# Editing a minibinder against a Lachnospiraceae 3D domain protein

An isoleucine in one of the target's loops, flanked by polar and charged residues, offered a distinctive hydrophobic foothold. The target was a 3D domain-containing protein from Lachnospiraceae, possibly just one domain of it, and the binder was an 84-residue minibinder. All structures and binding effects here were computed predictions, with no experimental measurements behind them.

Target sequence: MKKSLTKIFAVTAIISTILSNAVYAAPKRGEKIGTFRVTAYTNYTRSGKYKNIPTAKGMMPKANHTVATNWKEIPAGSKIMIGDSDIVYTVEDTGNFTGLVDIYMGSYGAMQEWGMHRLPVYRVIEE

Starting binder: MRIRIEAESEEIRELIEELREELREEFGEDIAAILDDIPDGPITELEIEFTPVPGFPNVYRASSEASVNGEVVHHIRIIVEKVN

A model of the two together, with the target as the first chain:
């Protein structure tokens, strides 16, 4: 009997056990807030230096988490999803703009690659 | 500080190069390099804004926005540092 077949069964069983034991309140797109210009920003300079600049809410921004909004449009603390992405963002920052959502990214290169997109933005609901 | 340029596409590229040299001379290479992110192609409007970052000497939040006849085609917000 091949040892690789035994390993495949064991891995499959572990994966199944993990999935069946993990109960999640999966985030879900709720009300569409609107269509926004979605841009990116970072605390890295073009030369790669990091600046420890806190968000308007006073915490350090984090990739795949922090967005900046006009708080009159999307209030501070709101949880949102953008376009088809499964990432849940939290509004922790702000800027002097309208009709724009600015995603914090963890490098200058990621920010440049993102550029600008016009995307639907949704309020997040958890069941 | 806020700088706005509006011109025909060929003329605006000449004005951008003049602005680049002015920014480099006044504020240094890092600040002038924000103009490097403007995509090739026709644009008719460019707006750049620099805002000091409180508590960080010589550090600015910079935005650059370019448009074609009122339609935004480029927008970036970065951190730049003035170097003497």
């Amino acid at each position: 009997m091949k040892k690789s077949l035994t390993k495949i069964f064991a891995v499959t069983a572990i994966i199944s056990t993990i999935l069946s034991n993990a109960v999640y309140a999966a985030p879900k797109r709720g009300e569409k807030i609107g269509t926004f210009r979605v841009t990116a920003y970072t605390n890295y300079t073009r030369s790669g230096k990091y600046k420890n600049i806190p968000t308007a809410k006073g915490m350090m921004p984090k990739a795949n988490h922090t967005v900046a909004t006009n708080w009159k449009e999307i209030p501070a603390g709101s949880k949102i999803m953008i376009g088809d992405s499964d990432i849940v963002y939290t509004v922790e920052d702000t800027g002097n703009f309208t009709g724009l959502v600015d995603i914090y990214m963890g490098s200058y290169g990621a920010m440049q690659e993102w550029g600008m997109h016009r995307l639907p933005v949704y309020r997040v609901i958890e069941e | 500080m806020r700088i706005r340029i509006e011109a025909e596409s060929e003329e605006i590229r000449e004005l951008i190069e003049e602005l680049r040299e002015e920014l480099r001379e006044e504020f240094g290479e890092d600040i002038a390099a924000i103009l490097d992110d403007i995509p090739d192609g026709p644009i008719t409007e460019l707006e750049i804004e620099f805002t000091p970052v409180p508590g960080f000497p010589n550090v600015y939040r910079a935005s650059s926005e370019a448009s074609v006849n009122g339609e935004v085609v480029h927008h970036i917000r970065i951190i730049v540092e003035k170097v003497n």

In the starting model, binder Val53, Phe56 and Ile79 gathered on that isoleucine, target Ile53. The binder's fourth strand ran across target Met116, Met111 and Tyr108, while salt bridges paired binder Asp37 with target Arg46, Glu65 with target Arg37, and Arg77 with target Asp102. A script chose the edits, always changing the binder and always working from the best design so far.

## Round 1: Arg61Ala/Val72Ala/Arg77Lys

Binder Arg61 grazed the target's Tyr41 to Asn43 stretch and Ile53. Val72 lay against target Met116 and made a backbone hydrogen bond to Arg118, while Arg77 paired with target Asp102. Predicted affinity was severely compromised, and no reliable complex emerged. Lysine kept the positive charge but lacked arginine's broad hydrogen-bonding group, and the alanines removed packing surface. Any of these could have contributed.

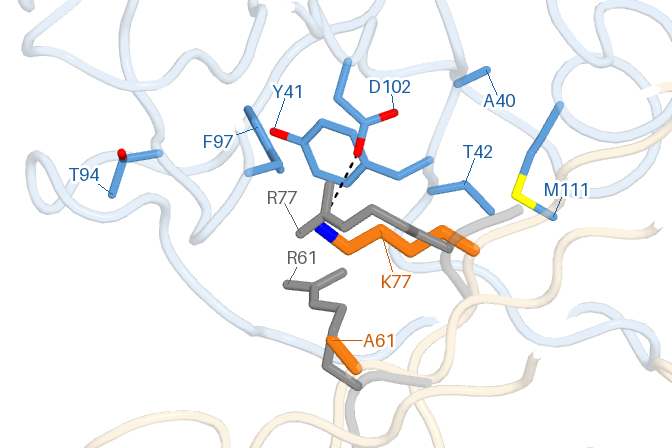
Arg77Lys and Arg61Ala near target Tyr41, Thr42 and Asp102, with old side chains in gray, new ones in orange and target residues in blue. In every panel, a dashed line is a polar contact in that particular model; only those that persist from model to model count as bonds in the text.

## Round 2: Val53Leu/Phe56Trp/Glu65Leu

Binder Val53 and Phe56 rested on target Ile53, with Phe56 also reaching Asn52. Glu65 formed the salt bridge to target Arg37. Incorporating these edits was predicted to reduce affinity sharply, and the binder's placement became uncertain. Leucine could not replace the charge pair, and the larger loop residues may have crowded the target.

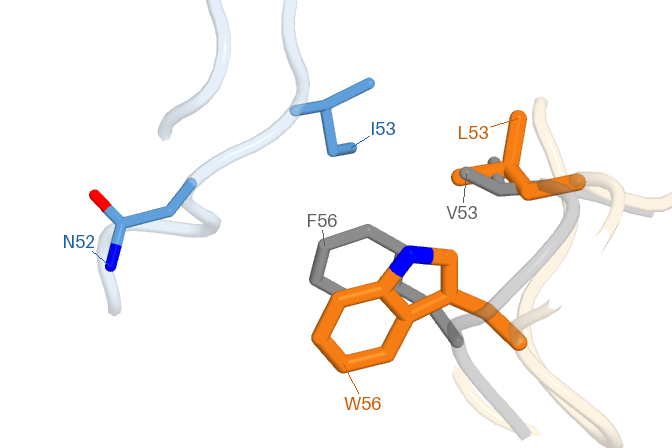
Phe56Trp and Val53Leu beside target Asn52 and Ile53, with the variant overlaid on the earlier pose.

## Round 3: Phe56Leu/His74Trp/Glu81Trp

Binder Phe56 covered target Asn52 and Ile53, His74 brushed target Met116, and Glu81 paired with target Lys49 and Lys51. The computed change in binding was a large decrease, without a dependable pose. Replacing an acid beside lysines with a bulky neutral ring was one plausible cause, though the edits were not separated.

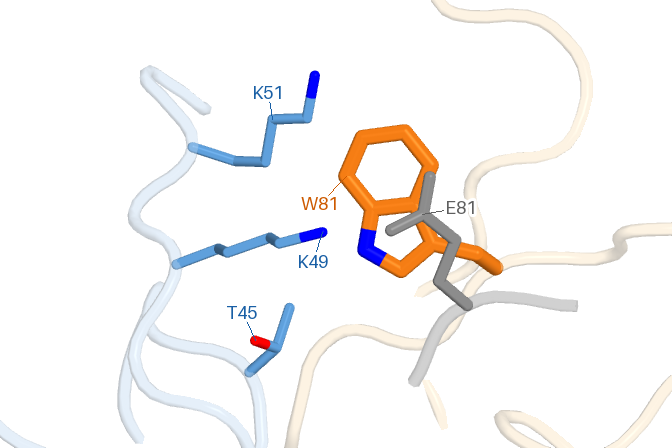
Glu81Trp near target Thr45, Lys49 and Lys51.

## Round 4: Asp36Tyr

Binder Asp36, in a loop, made only glancing contact with target Arg46. Predicted affinity improved, and this variant became the best design so far.

Tyr36 touched Arg46 just as lightly. Nearby, binder Asp30 came to rest against that arginine, while Asp37 lost its salt bridge to it and its hydrogen bond to target Tyr108. The benefit may have been indirect, through the seating of the neighboring helix, but the contacts did not clearly explain it.

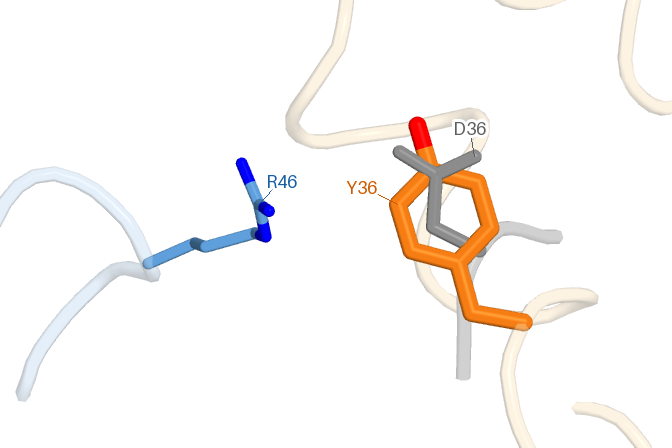
Asp36Tyr beside target Arg46.

## Round 5: Tyr36Leu/Val59Ala/His74Phe

Binder Tyr36 skimmed target Arg46, Val59 leaned on target Lys51, and His74 lightly met target Met116. Incorporating this set was expected to weaken binding greatly, and no trustworthy arrangement was found. Alanine may have been too short to reach the hydrocarbon stem of Lys51, although the other edits could also have mattered.

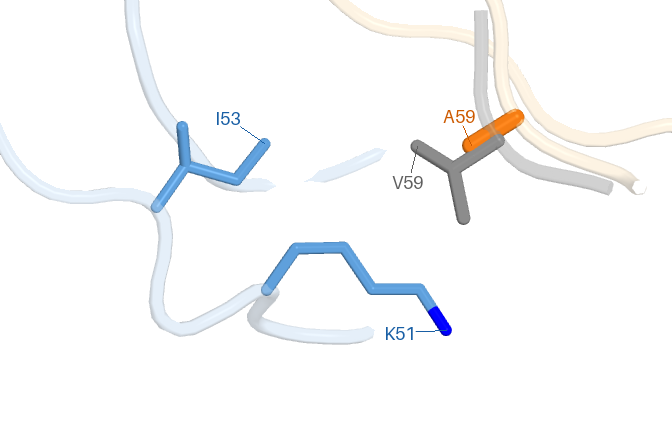
Val59Ala near target Lys51 and Ile53, with the variant overlaid on the earlier pose.

## Round 6: Ala33Leu

Ala33, in the binder's second helix, sat at the edge of contact with target Arg46 and Tyr108. Modelled binding fell steeply, and the complex could no longer be placed with confidence. Since this edit came alone, the position probably had little room for a large side chain. A light contact did not necessarily mean there was space to fill.

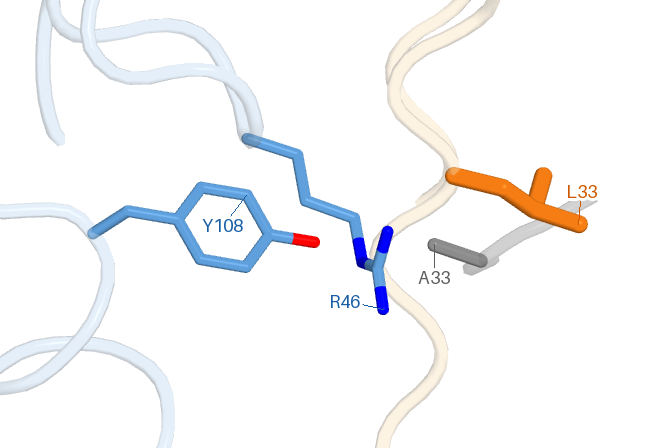
Ala33Leu near target Arg46 and Tyr108, with the variant overlaid on the earlier pose.

## Round 7: Asp30Trp/Phe56Ile/Glu81Trp

Binder Asp30 lay against target Arg46, Phe56 against target Asn52 and Ile53, and Glu81 paired with target Lys49 and Lys51. Predicted affinity was badly compromised, with no convincing pose. The variant had stripped acids from positions facing positive charges, a likely liability, and had also given up the ring at position 56.

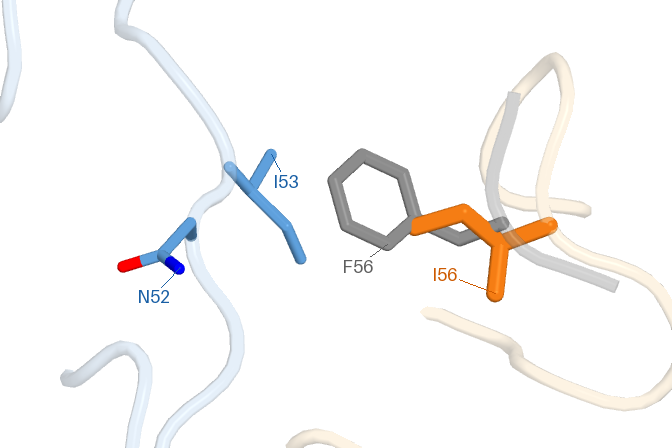
Phe56Ile beside target Asn52 and Ile53, with the variant overlaid on the earlier pose.

## Round 8: Val59Leu/His75Tyr/Ile79Leu

Binder Val59 touched target Lys51, His75 touched target Thr39 and Leu100, and Ile79 touched target Ile53. Incorporating these edits was predicted to leave affinity about the same, so they were not kept.

Leu59 added contact with target Ile53, Leu79 added target Asn43 and Lys51, and binder Arg61 gained hydrogen bonds to target Asn43 and the Thr42 backbone. However, Tyr75 lost target Leu100, and binder Glu71 lost a salt bridge to target Arg118. Gains and losses may have cancelled.

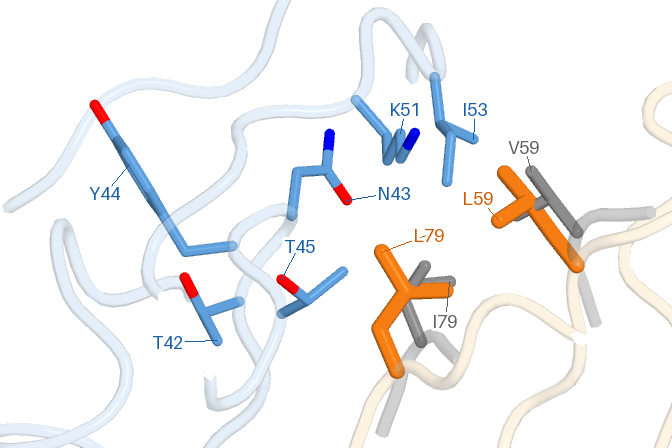
Ile79Leu and Val59Leu near target Asn43, Lys51 and Ile53.

## Round 9: Val53Trp/Phe56Ser/Glu81Asp

Binder Val53 and Phe56 shared target Ile53, while Glu81 reached target Lys49 and Lys51. Computed binding dropped heavily, leaving the pose unresolved. Tryptophan added bulk, serine removed hydrophobic cover, and aspartate shortened the acid's reach, so there were several possible causes.

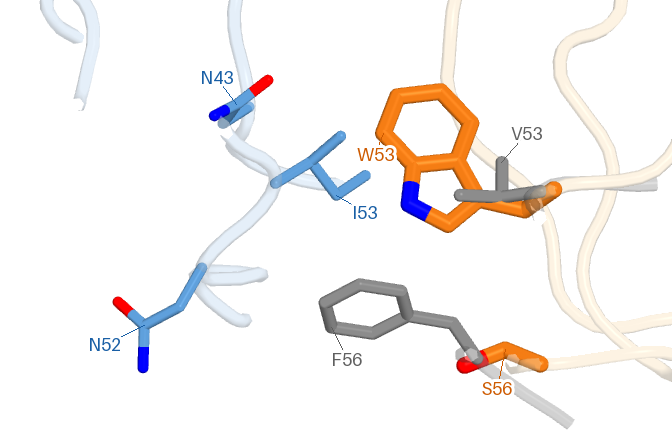
Val53Trp and Phe56Ser near target Asn43, Asn52 and Ile53, with the variant overlaid on the earlier pose.

## Round 10: Ala33Gly

Binder Ala33 only grazed target Arg46 and Tyr108. Predicted affinity was essentially unaltered, and the edit was not kept. Gly33 made the same faint contacts, although binder Glu71 lost its salt bridge to target Arg118. Together with the leucine result, this suggested that the position needed smallness more than it needed alanine's methyl group.

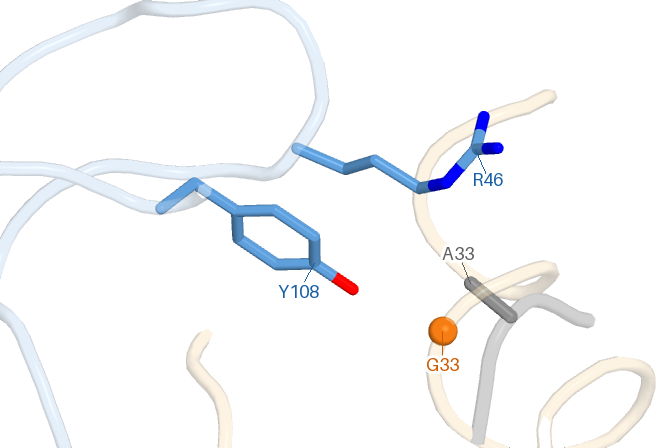
Ala33Gly near target Arg46 and Tyr108.

## Round 11: Asp30Met

Binder Asp30 rested against target Arg46 from the second helix. Incorporating methionine was predicted to reduce affinity greatly. Met30 held no lasting contact with the target, which suggested that a flexible, neutral side chain could not stand in for a carboxylate near the arginine.

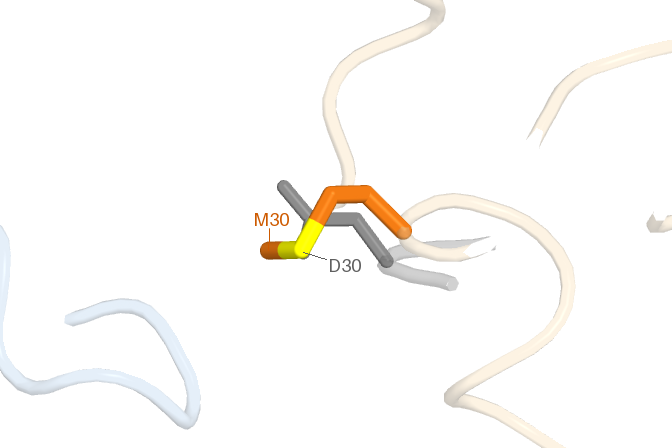
Asp30Met, with the old binder overlaid on the new pose and no target residue close enough to draw.

## Round 12: Ala33Val/Asp37Thr/Ile79Gln

Binder Ala33 brushed target Arg46 and Tyr108, Asp37 hydrogen-bonded to target Gln112, and Ile79 lay on target Ile53. The modelled change in binding was a large decrease, and no credible pose remained. Valine may have crowded a tight spot, threonine may have broken the hydrogen bond, or polar glutamine may have suited Ile53 poorly.

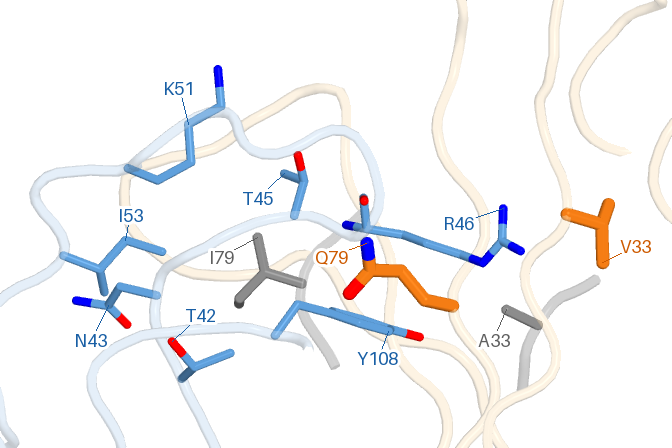
Ile79Gln and Ala33Val near target Asn43, Arg46, Ile53 and Tyr108, with the variant overlaid on the earlier pose.

## Round 13: Asp30Leu

Binder Asp30 was still in contact with target Arg46. Predicted affinity was compromised, though less severely than with methionine. Leu30 also failed to keep a stable contact with the target. Leucine resembles aspartate in shape, so the loss pointed toward charge or polarity as the useful property.

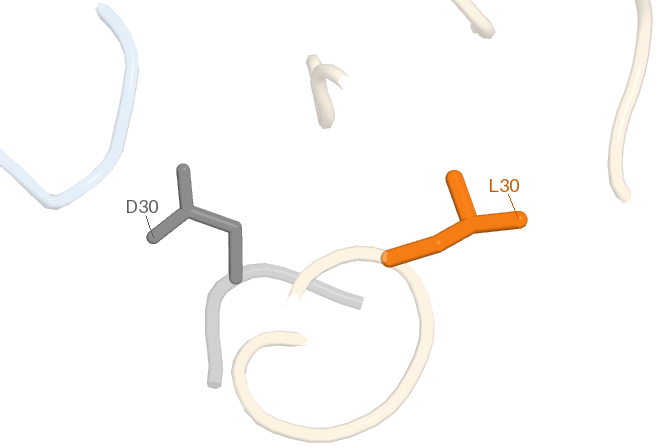
Asp30Leu, with the old binder overlaid on the new pose and no target residue close enough to draw.

## Round 14: Ala33Gly/Val59Leu/Ile79Leu

Binder Ala33 skimmed target Arg46 and Tyr108, Val59 met target Lys51, and Ile79 met target Ile53. Incorporating these edits was predicted to boost affinity, and the variant became the best design so far.

Both leucines now touched target Lys51 and Ile53, and Leu79 also reached Asn43. Gly33 stayed in faint contact, while binder Asp30 gained hydrogen bonds to the side chain and backbone of target Ser47, and Arg61 gained one to the target's Thr42 backbone. Binder His75 lost target Leu100, Ile78 lost target Met111, and Glu81 lost target Lys49.

Glycine may have let the helix settle closer while the leucines improved packing. Yet glycine alone had been neutral, as had the leucines alongside His75Tyr, so no single edit could be credited.

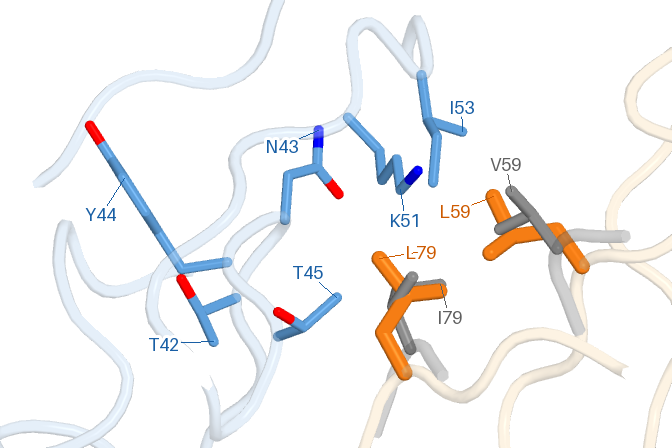
Ile79Leu and Val59Leu near target Thr42, Asn43, Lys51 and Ile53.

## Round 15: Tyr36Arg/Asp37Glu/Phe56His

Binder Tyr36 lightly touched target Arg46, Asp37 hydrogen-bonded to target Gln112, and Phe56 covered target Ile53. Computed binding decreased sharply.

Glu37 kept the hydrogen bond and added a salt bridge to target Arg46, but Arg36 put a like charge beside that arginine. His56 only grazed target Asn52 and Ile53, and binder Asp30 lost its bonds to target Ser47. Repulsion and thinner packing probably outweighed the new salt bridge.

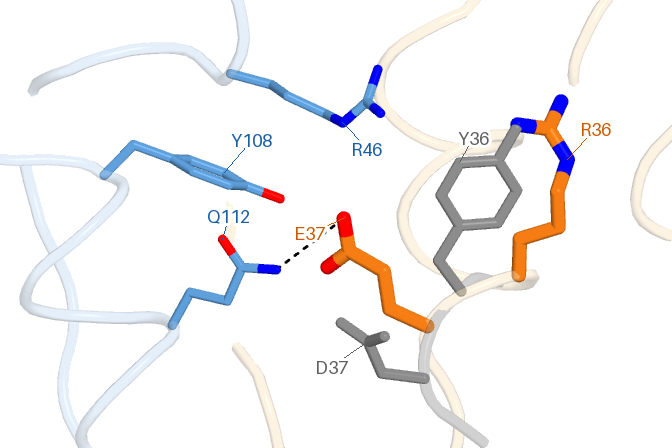
Asp37Glu and Tyr36Arg near target Arg46, Tyr108 and Gln112.

## Round 16: Tyr36Asp/Val53Ile/Ile76Arg

Binder Tyr36 brushed target Arg46, Val53 rested on target Ile53, and Ile76 on target Met111. Predicted affinity was roughly unaltered, and the edits were not carried forward.

Asp36 formed a salt bridge with target Arg46, and the binder's new Ile53 kept the valine's contact. Arg76 shifted to target Gln112, while binder Ile78 regained target Met111. With the methionine still covered, these exchanges may have balanced out.

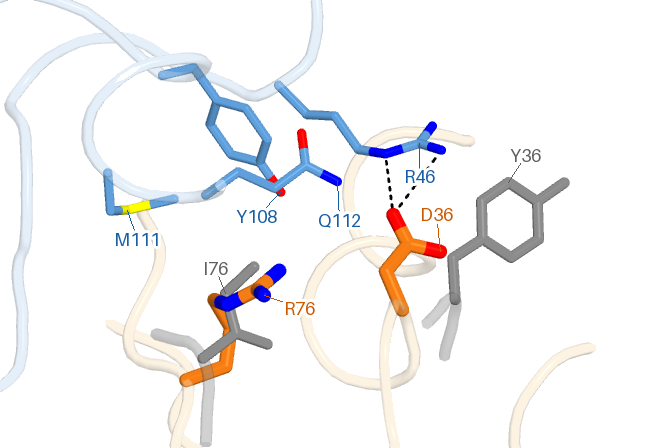
Ile76Arg and Tyr36Asp near target Arg46, Tyr108, Met111 and Gln112.

## Round 17: Lys82Ala

Lys82, in the binder's terminal loop, had no persistent contact with the target. Incorporating alanine was predicted to reduce affinity. Ala82 made no stable contact either, while binder Ile78 regained target Met111 and Glu81 regained target Lys49. The contacts did not account for the decline.

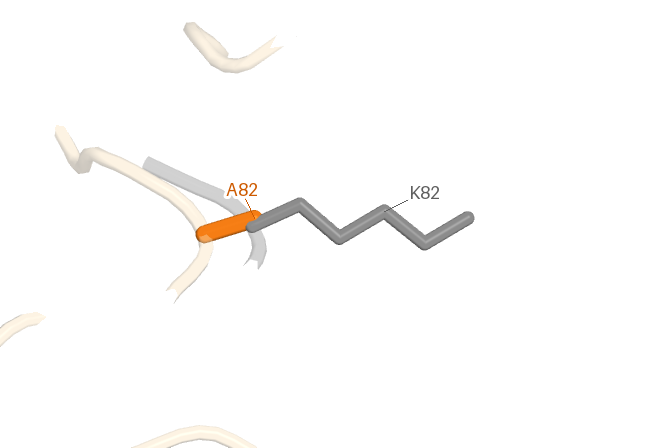
Lys82Ala, with no target residue close enough to draw.

## Round 18: Val83Glu

Binder Val83 likewise held no regular contact with the target. Modelled binding decreased. Glu83 stayed out of contact, but binder Asp30 lost its packing against target Arg46 and its hydrogen bond to the Ser47 side chain, and Ile76 left target Met111. Binder Arg77, Ile78 and Leu79 picked up target Phe97, Met111 and Tyr44, respectively. A shift in seating may have been responsible, though its link to this distant edit was unclear.

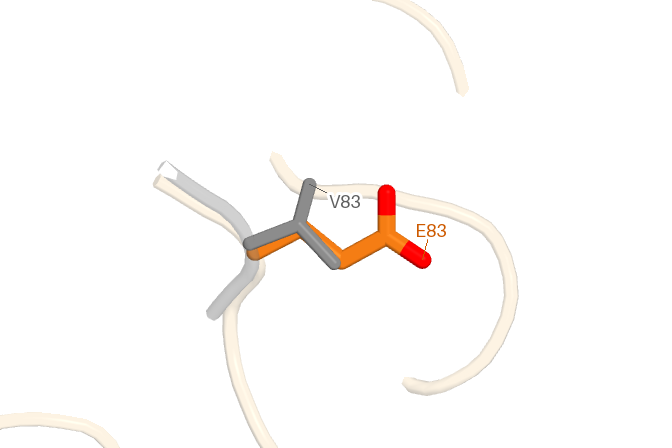
Val83Glu, with no target residue close enough to draw.

## Round 19: Tyr36Asp

Binder Tyr36 remained in glancing contact with target Arg46. Predicted affinity was severely compromised, and the tyrosine was retained.

Asp36 and Asp37 both formed salt bridges to target Arg46, Gly33 hydrogen-bonded to it through the backbone, and Arg77 reached target Phe97. Meanwhile, binder Asp30 lost its bond to the target's Ser47 side chain, and Leu59 lost target Ile53. Drawing the loop toward the arginine may have disturbed more useful contacts. The same edit had been tolerated in round 16, where its companion edits perhaps compensated.

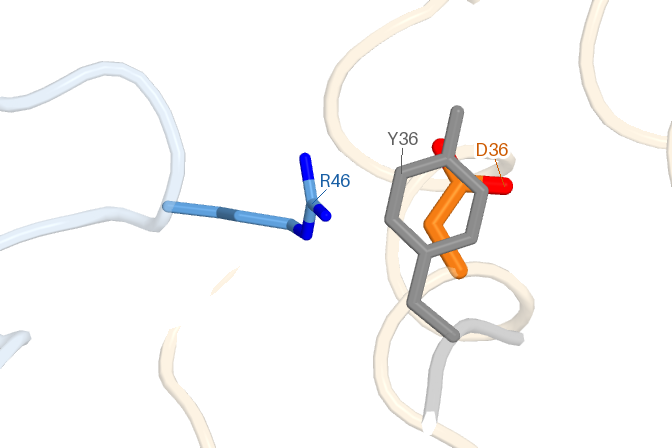
Tyr36Asp beside target Arg46.

## The overall best design

The best design came from round 14 and carried Ala33Gly/Asp36Tyr/Val59Leu/Ile79Leu. Its predicted binding was far better than that of the starting design, and its interface was modelled with confidence.

Final binder: MRIRIEAESEEIRELIEELREELREEFGEDIAGILYDIPDGPITELEIEFTPVPGFPNLYRASSEASVNGEVVHHIRILVEKVN

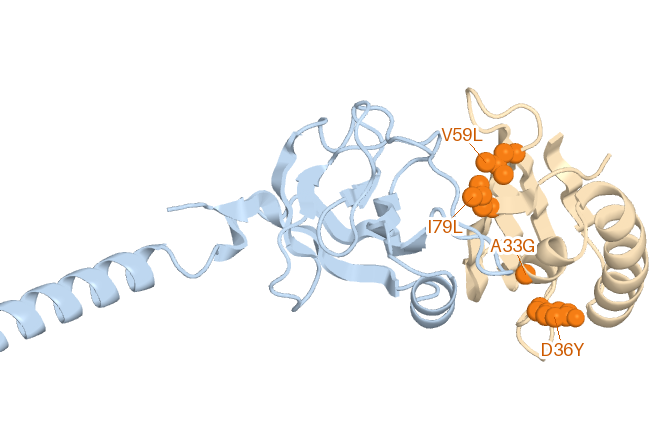
The whole final complex, with the target in pale blue, the binder in pale orange and side chains that differ from the start as orange spheres.

## What this target wanted from a binder

The predictions favored a hydrophobic cluster around target Ile53, built from binder Val53, Phe56, Leu59 and Leu79, with the leucines also covering target Lys51. Every variant that replaced Phe56 fared much worse, although each carried other edits.

Near target Arg46 and Ser47, they favored aspartate at binder position 30, glycine or alanine at 33, and tyrosine at 36. Hydrophobic replacements at 30, bulk at 33 and probably positive charge at 36 were best avoided. Extra salt bridges to Arg46 did not guarantee better predicted binding.

The rest of the modelled interface was less directly tested. Hydrophobic Val72, Ile76 and Ile78 on the binder covered target Met116, Met111 and Tyr108, and His75 lay on target Thr39. Binder Glu65, Arg77 and Glu81 supplied opposite charges to target Arg37, Asp102 and Lys51, while Asp37 hydrogen-bonded to target Gln112 and Arg61 to target Thr42 and Asn43. The predictions favored keeping these pairings, and also keeping binder Lys82 and Val83, even though neither held a lasting contact with the target.